# Fitting a helical minibinder to a DUF1670 protein

The chemical problem at this site was to cover exposed hydrocarbon while satisfying the polar groups around it. The target, a DUF1670 domain-containing protein from Bacillota, offered leucine and isoleucine side chains interspersed with loop backbone, amides and charges of both signs. Covering hydrocarbon releases ordered water, but covering a polar group without giving it a partner costs energy.

The target sequence, possibly one domain of the full protein: MNQVFRKHGAPGLYHDIGPSISHKAWIVSIYLEYKTYSEIARTTRHSTTSIKRYIMDFARVVLCIQKGLSLTETAHIAGISERLAREYAGLYLRYNTPEHAERLQDLITKASRNVAGQEQKGGLAVS

The starting binder, 64 residues long: QKEDEIIDEIMSLIEFFLVLLEAIIEIAKKTKNPKYIKSLEKQAKKFFDAYVKRIEKILKESSQ

All structures and changes in binding described here came from computation, with none measured in the laboratory.

The binder presented two helices. From the first, F16 lay against target I65, S70, L71 and A89, while L20, A23, I24 and I27 gathered around target L93. From the second, Q43 and Y51 supplied hydrogen bonds and R54 a salt bridge. Each mutant was built on the best design so far and compared with it.

## 1. E15G

E15G was predicted to be harmless, though no improvement. Glycine gave up the first helix's salt bridge to target R86, while binder F47 picked up contact with target Y92. Perhaps the ion pair was worth little in competition with water, or the new packing offset its loss. The starting design stayed.

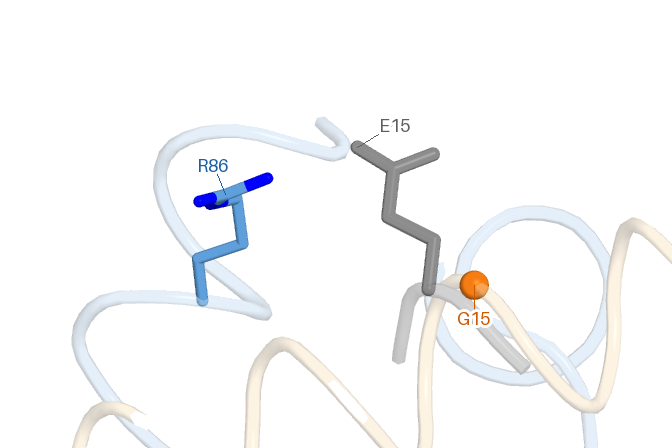
E15G beside target R86, with the old side chain gray, the new one orange and target residues blue. These views use one predicted model apiece and draw its polar contacts as dashes; the discussion ignores those that don't recur across predictions.

## 2. L13A+Y36M+Y51I

The calculation disfavored L13A+Y36M+Y51I, and it was dropped. Originally, binder L13 had touched target S70, Y36 had rested on target P98, and Y51 had covered target G68 and L69, hydrogen-bonding to the latter's backbone. The mutant could not be placed reliably. Isoleucine lacks tyrosine's hydroxyl, a plausible liability, but the three mutations could not be separated.

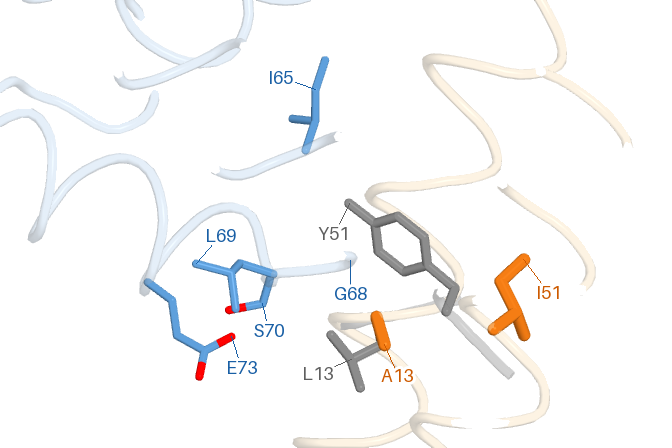
L13A and Y51I, laid onto the earlier pose, near target G68, L69, S70 and E73.

## 3. L20A+L40F+R54Q

L20A+L40F+R54Q was expected to reduce affinity sharply and was discarded. Binder L20 had spanned target I65 and L93, R54 had leaned on target L69 and paired with E73, and L40 had no stable contact. No dependable pose emerged. Shortening a leucine and neutralizing an arginine may have removed two supports at once.

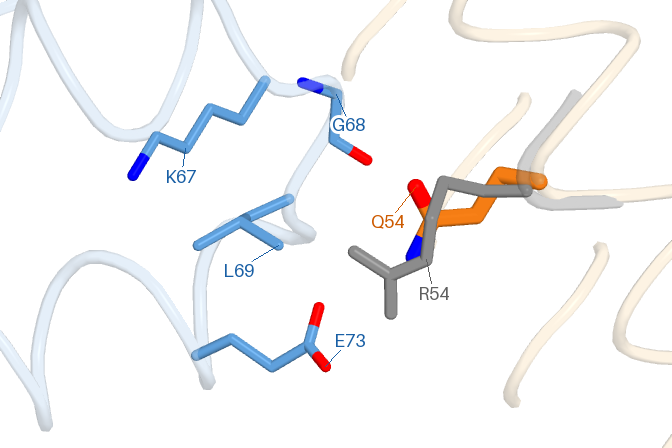
R54Q, superimposed on the earlier pose, near target K67, G68, L69 and E73.

## 4. L13I+Q43R+R54E

L13I+Q43R+R54E was predicted to be very harmful, so the starting design remained. Besides altering the leucine beside target S70, it replaced the glutamine that hydrogen-bonded to target Y92 and N96 and reversed the charge facing target E73. Repulsion between two glutamates was one possible cause, although the uncertain pose left this a guess.

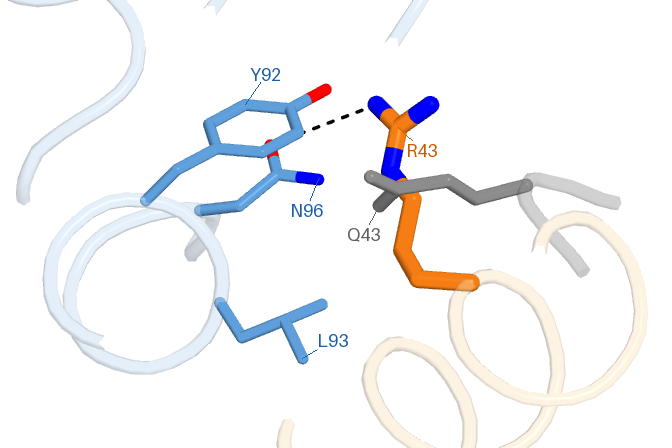
Q43R with target Y92, L93 and N96.

## 5. F16E+Y51M

F16E+Y51M was expected to reduce affinity and was set aside. Both aromatic rings had made broad contacts, F16 around target I65 and L71, and Y51 along the target loop at G68 and L69. The mutant found no convincing placement. A carboxylate suits a hydrocarbon patch poorly, and methionine cannot donate the backbone hydrogen bond, so either could have contributed.

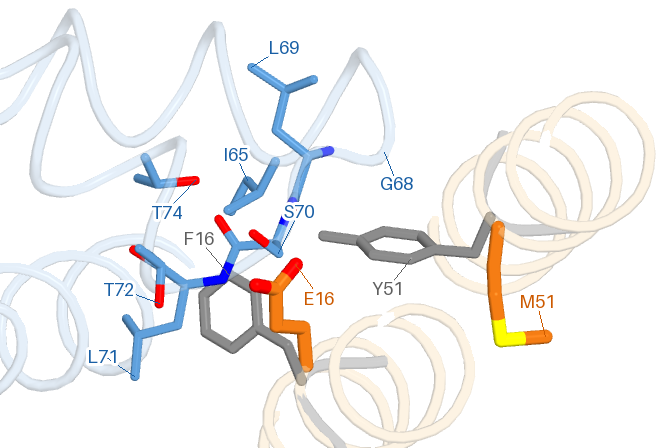
F16E and Y51M, laid onto the earlier pose, near target I65, G68, L69, S70 and L71.

## 6. Y36L

The calculation favored Y36L, which became the best design so far. On the second helix, tyrosine had rested on target P98, whereas leucine met T97. Binder S39 gained a hydrogen bond to the backbone of target N96 and F47 reached target Y92, although L20 lost touch with target L93. The smaller side chain may have let this helix settle against the loop.

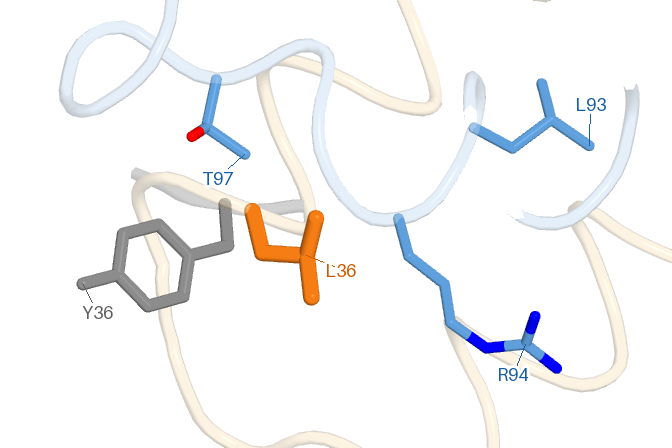
Y36L near target L93, R94 and T97, with the old binder laid onto the new pose.

## 7. V19E

V19E was expected to enhance affinity and was kept alongside Y36L. Valine, on the first helix, had only grazed target R86, but glutamate formed a salt bridge with it. The likely explanation was that a longer, negatively charged side chain gave the arginine a partner that a short hydrocarbon could not.

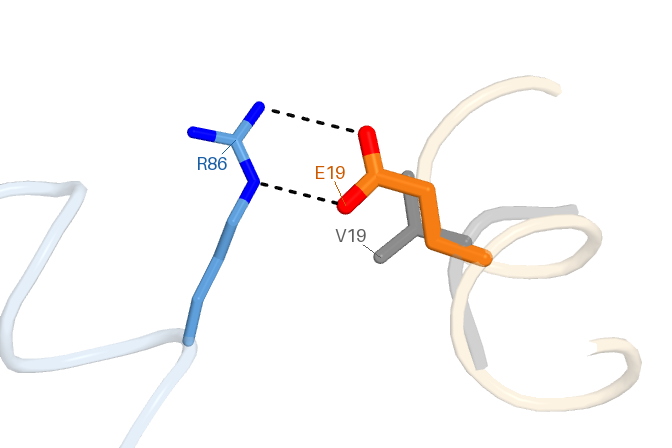
V19E beside target R86.

## 8. M11G+L13A+F47I

M11G+L13A+F47I was predicted to be helpful, and all three mutations were carried forward. Binder position 11 made no lasting target contact before or after. L13 had pressed on target L69 and S70, while alanine merely brushed G68 and S70. F47 had covered target I65, Y92 and L93, while isoleucine retained only I65.

Nearby, binder Q43 shifted its packing from target Y92 to N96, and R54 gained target G68. Less bulk may have allowed better seating, but the contacts did not clearly explain the gain, and no single mutation could be credited.

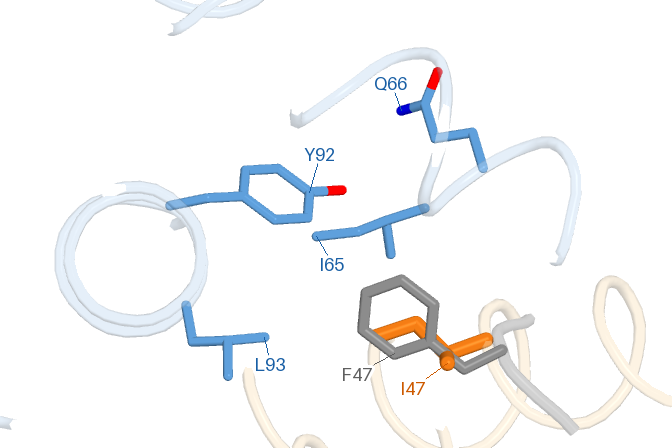
F47I among target I65, Q66, Y92 and L93.

## 9. Q43L

Q43L was strongly disfavored by the calculation and was rejected. The binder's glutamine had both lain against target N96 and hydrogen-bonded to it, and with leucine there was no longer a trustworthy pose. Because the two side chains are similar in size, this single mutation suggested that the amide's hydrogen bonding mattered.

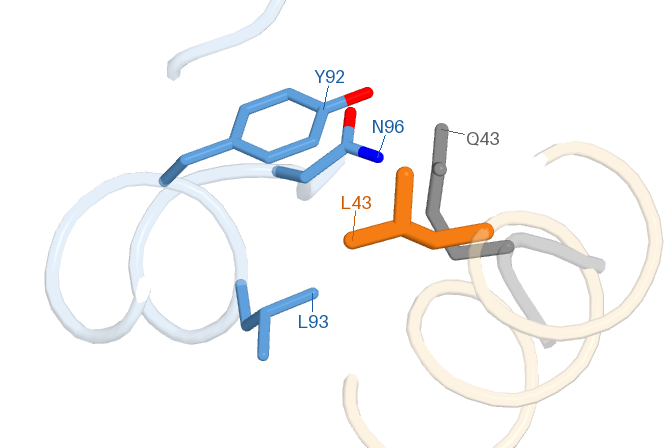
Q43L, laid onto the earlier pose, near target Y92, L93 and N96.

## 10. K35E

K35E was expected to leave affinity about the same and was not adopted. Lysine, on the second helix, had lain against target P98, which glutamate scarcely reached. Tolerance of a charge reversal suggested that this peripheral contact contributed little.

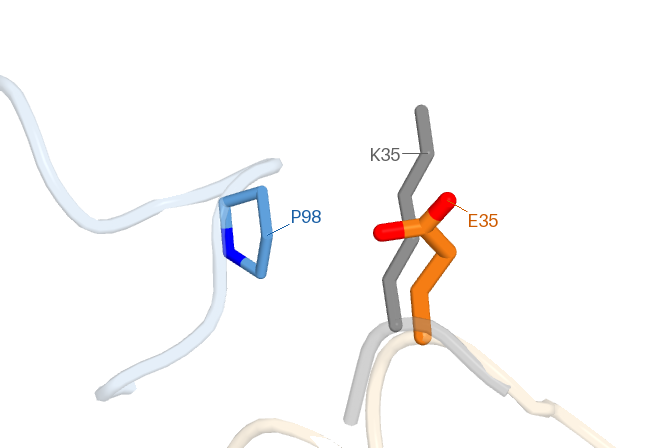
K35E beside target P98.

## 11. F16L+A23K+Q43Y

A large loss of affinity was predicted for F16L+A23K+Q43Y, which was dropped. Binder F16 had covered target I65, S70 and L71, A23 had skimmed target L93, and Q43 had bonded to target N96. The mutant's placement was unreliable. Losing the ring, putting a charge beside a leucine and replacing the amide were all plausible causes.

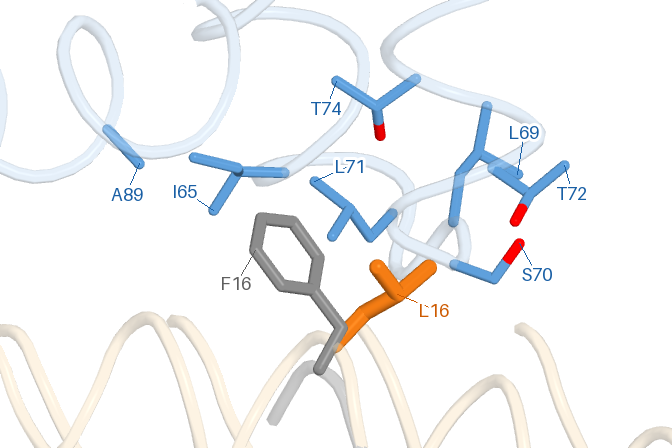
F16L, superimposed on the earlier pose, near target I65, S70, L71 and A89.

## 12. S12V

S12V was predicted to be very harmful and was not kept. Serine, on the first helix, had only brushed target S70, and valine made no consistent contact. The binder shifted, losing the packing of Q43 on target N96 and of I47 on target I65. Valine's branching close to the backbone may have been awkward here, but the local contacts did not explain so large an effect.

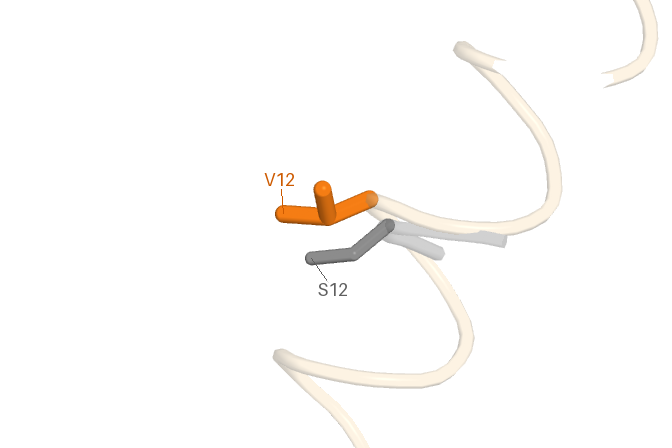
S12V, with the old binder laid onto the new pose and no target residue close enough to draw.

## 13. L20A+A23L+Y51R

The calculation strongly disfavored L20A+A23L+Y51R, leaving the best design so far unchanged. The mutant shortened the leucine resting on target I65, enlarged the alanine near target L93 and removed the tyrosine bonded to the backbone of target L69. No credible pose resulted. Moving bulk along the first helix may have spoiled the fit, as might losing the tyrosine.

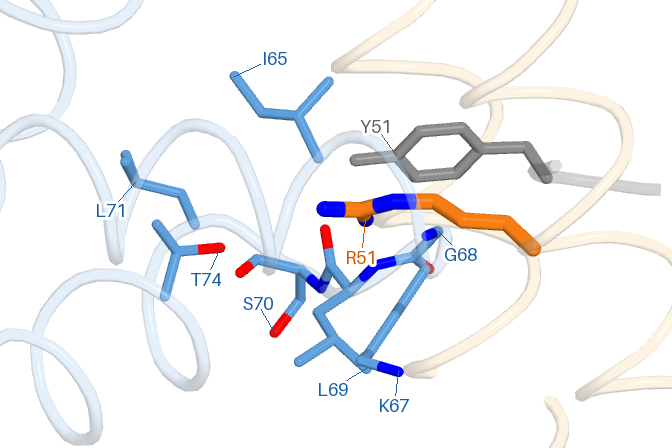
Y51R, laid onto the earlier pose, near target I65, G68, L69 and S70.

## 14. N33S+Q43L

N33S+Q43L was expected to reduce affinity greatly and was discarded. N33, in the binder's loop, had had only glancing contact with target E99, whereas Q43 had hydrogen-bonded to target N96. The pose was again uncertain. Q43L alone had fared similarly, so it probably sufficed to explain the result, and N33S offered no rescue.

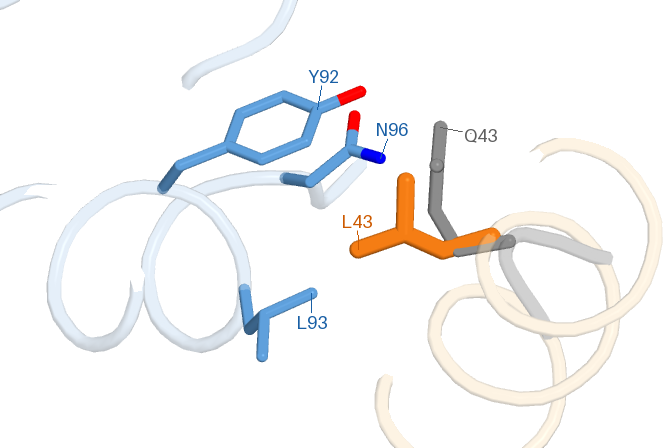
Q43L, superimposed on the earlier pose, beside target Y92, L93 and N96.

## 15. L21M+L40Y

L21M+L40Y was favored by the calculation and became the best design so far. Binder position 21 made no steady target contact with either side chain. On the second helix, L40 had hardly reached target L93, while tyrosine packed against T97. Its longer ring may have filled unused space, although an indirect contribution from methionine could not be excluded.

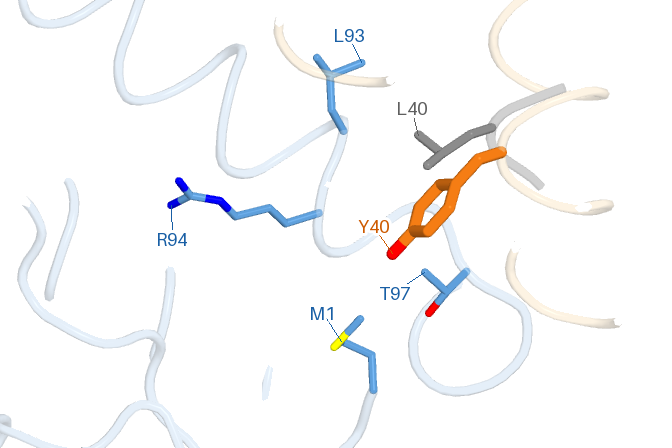
L40Y near target M1, L93, R94 and T97.

## 16. S12E

S12E was predicted to be harmless but brought no clear gain, so serine stayed. Both side chains only grazed target S70. Since glutamate was tolerated where valine was not, branching or hydrophobicity seemed a likelier problem at this position than size.

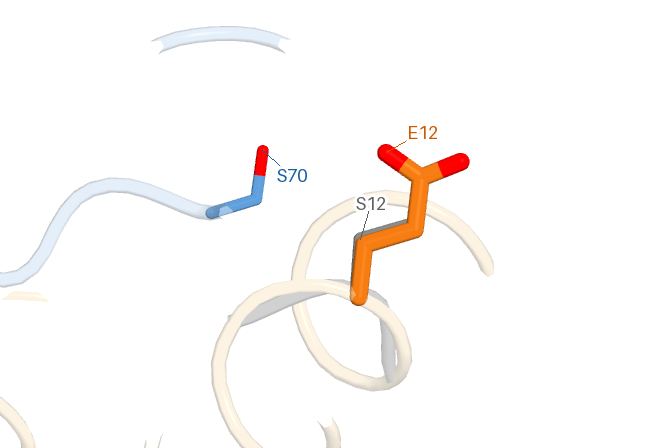
S12E beside target S70, with the old binder laid onto the new pose.

## What the predictions favored

The best design overall was mutant 15, carrying M11G+L13A+V19E+L21M+Y36L+L40Y+F47I. It was predicted to bind far better than the start, with a confidently modelled interface.

Its sequence: QKEDEIIDEIGSAIEFFLELMEAIIEIAKKTKNPKLIKSYEKQAKKIFDAYVKRIEKILKESSQ

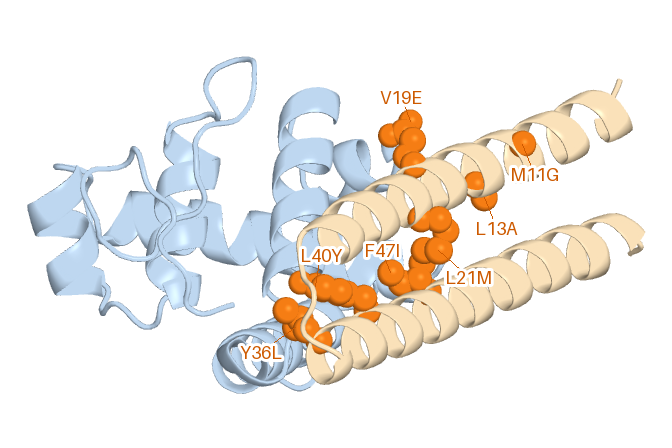
The final complex, with the target pale blue, the binder pale orange and side chains that differ from the start as orange spheres.

The predictions favored a hydrophobic center, with binder F16 over target I65 and L71, and L20, I24 and I27 around target L93. Along the target loop at G68 and L69, they favored Y51 for packing and a backbone hydrogen bond, with R54 paired to target E73. Positions 16, 20, 51 and 54 were changed only in combinations, all disfavored, so their individual importance remained an inference.

Single mutations gave the clearest predicted preferences: a glutamine at binder position 43 to hydrogen-bond with target N96, a glutamate at 19 facing target R86, and leucine rather than tyrosine at 36 against target T97. Tyrosine at 40 and smaller side chains at 13 and 47 were favored as parts of larger changes. The calculations argued most directly against leucine at 43 and valine at 12, and more tentatively against stripping the aromatic rings from 16 and 51 or removing the positive charge opposite target E73.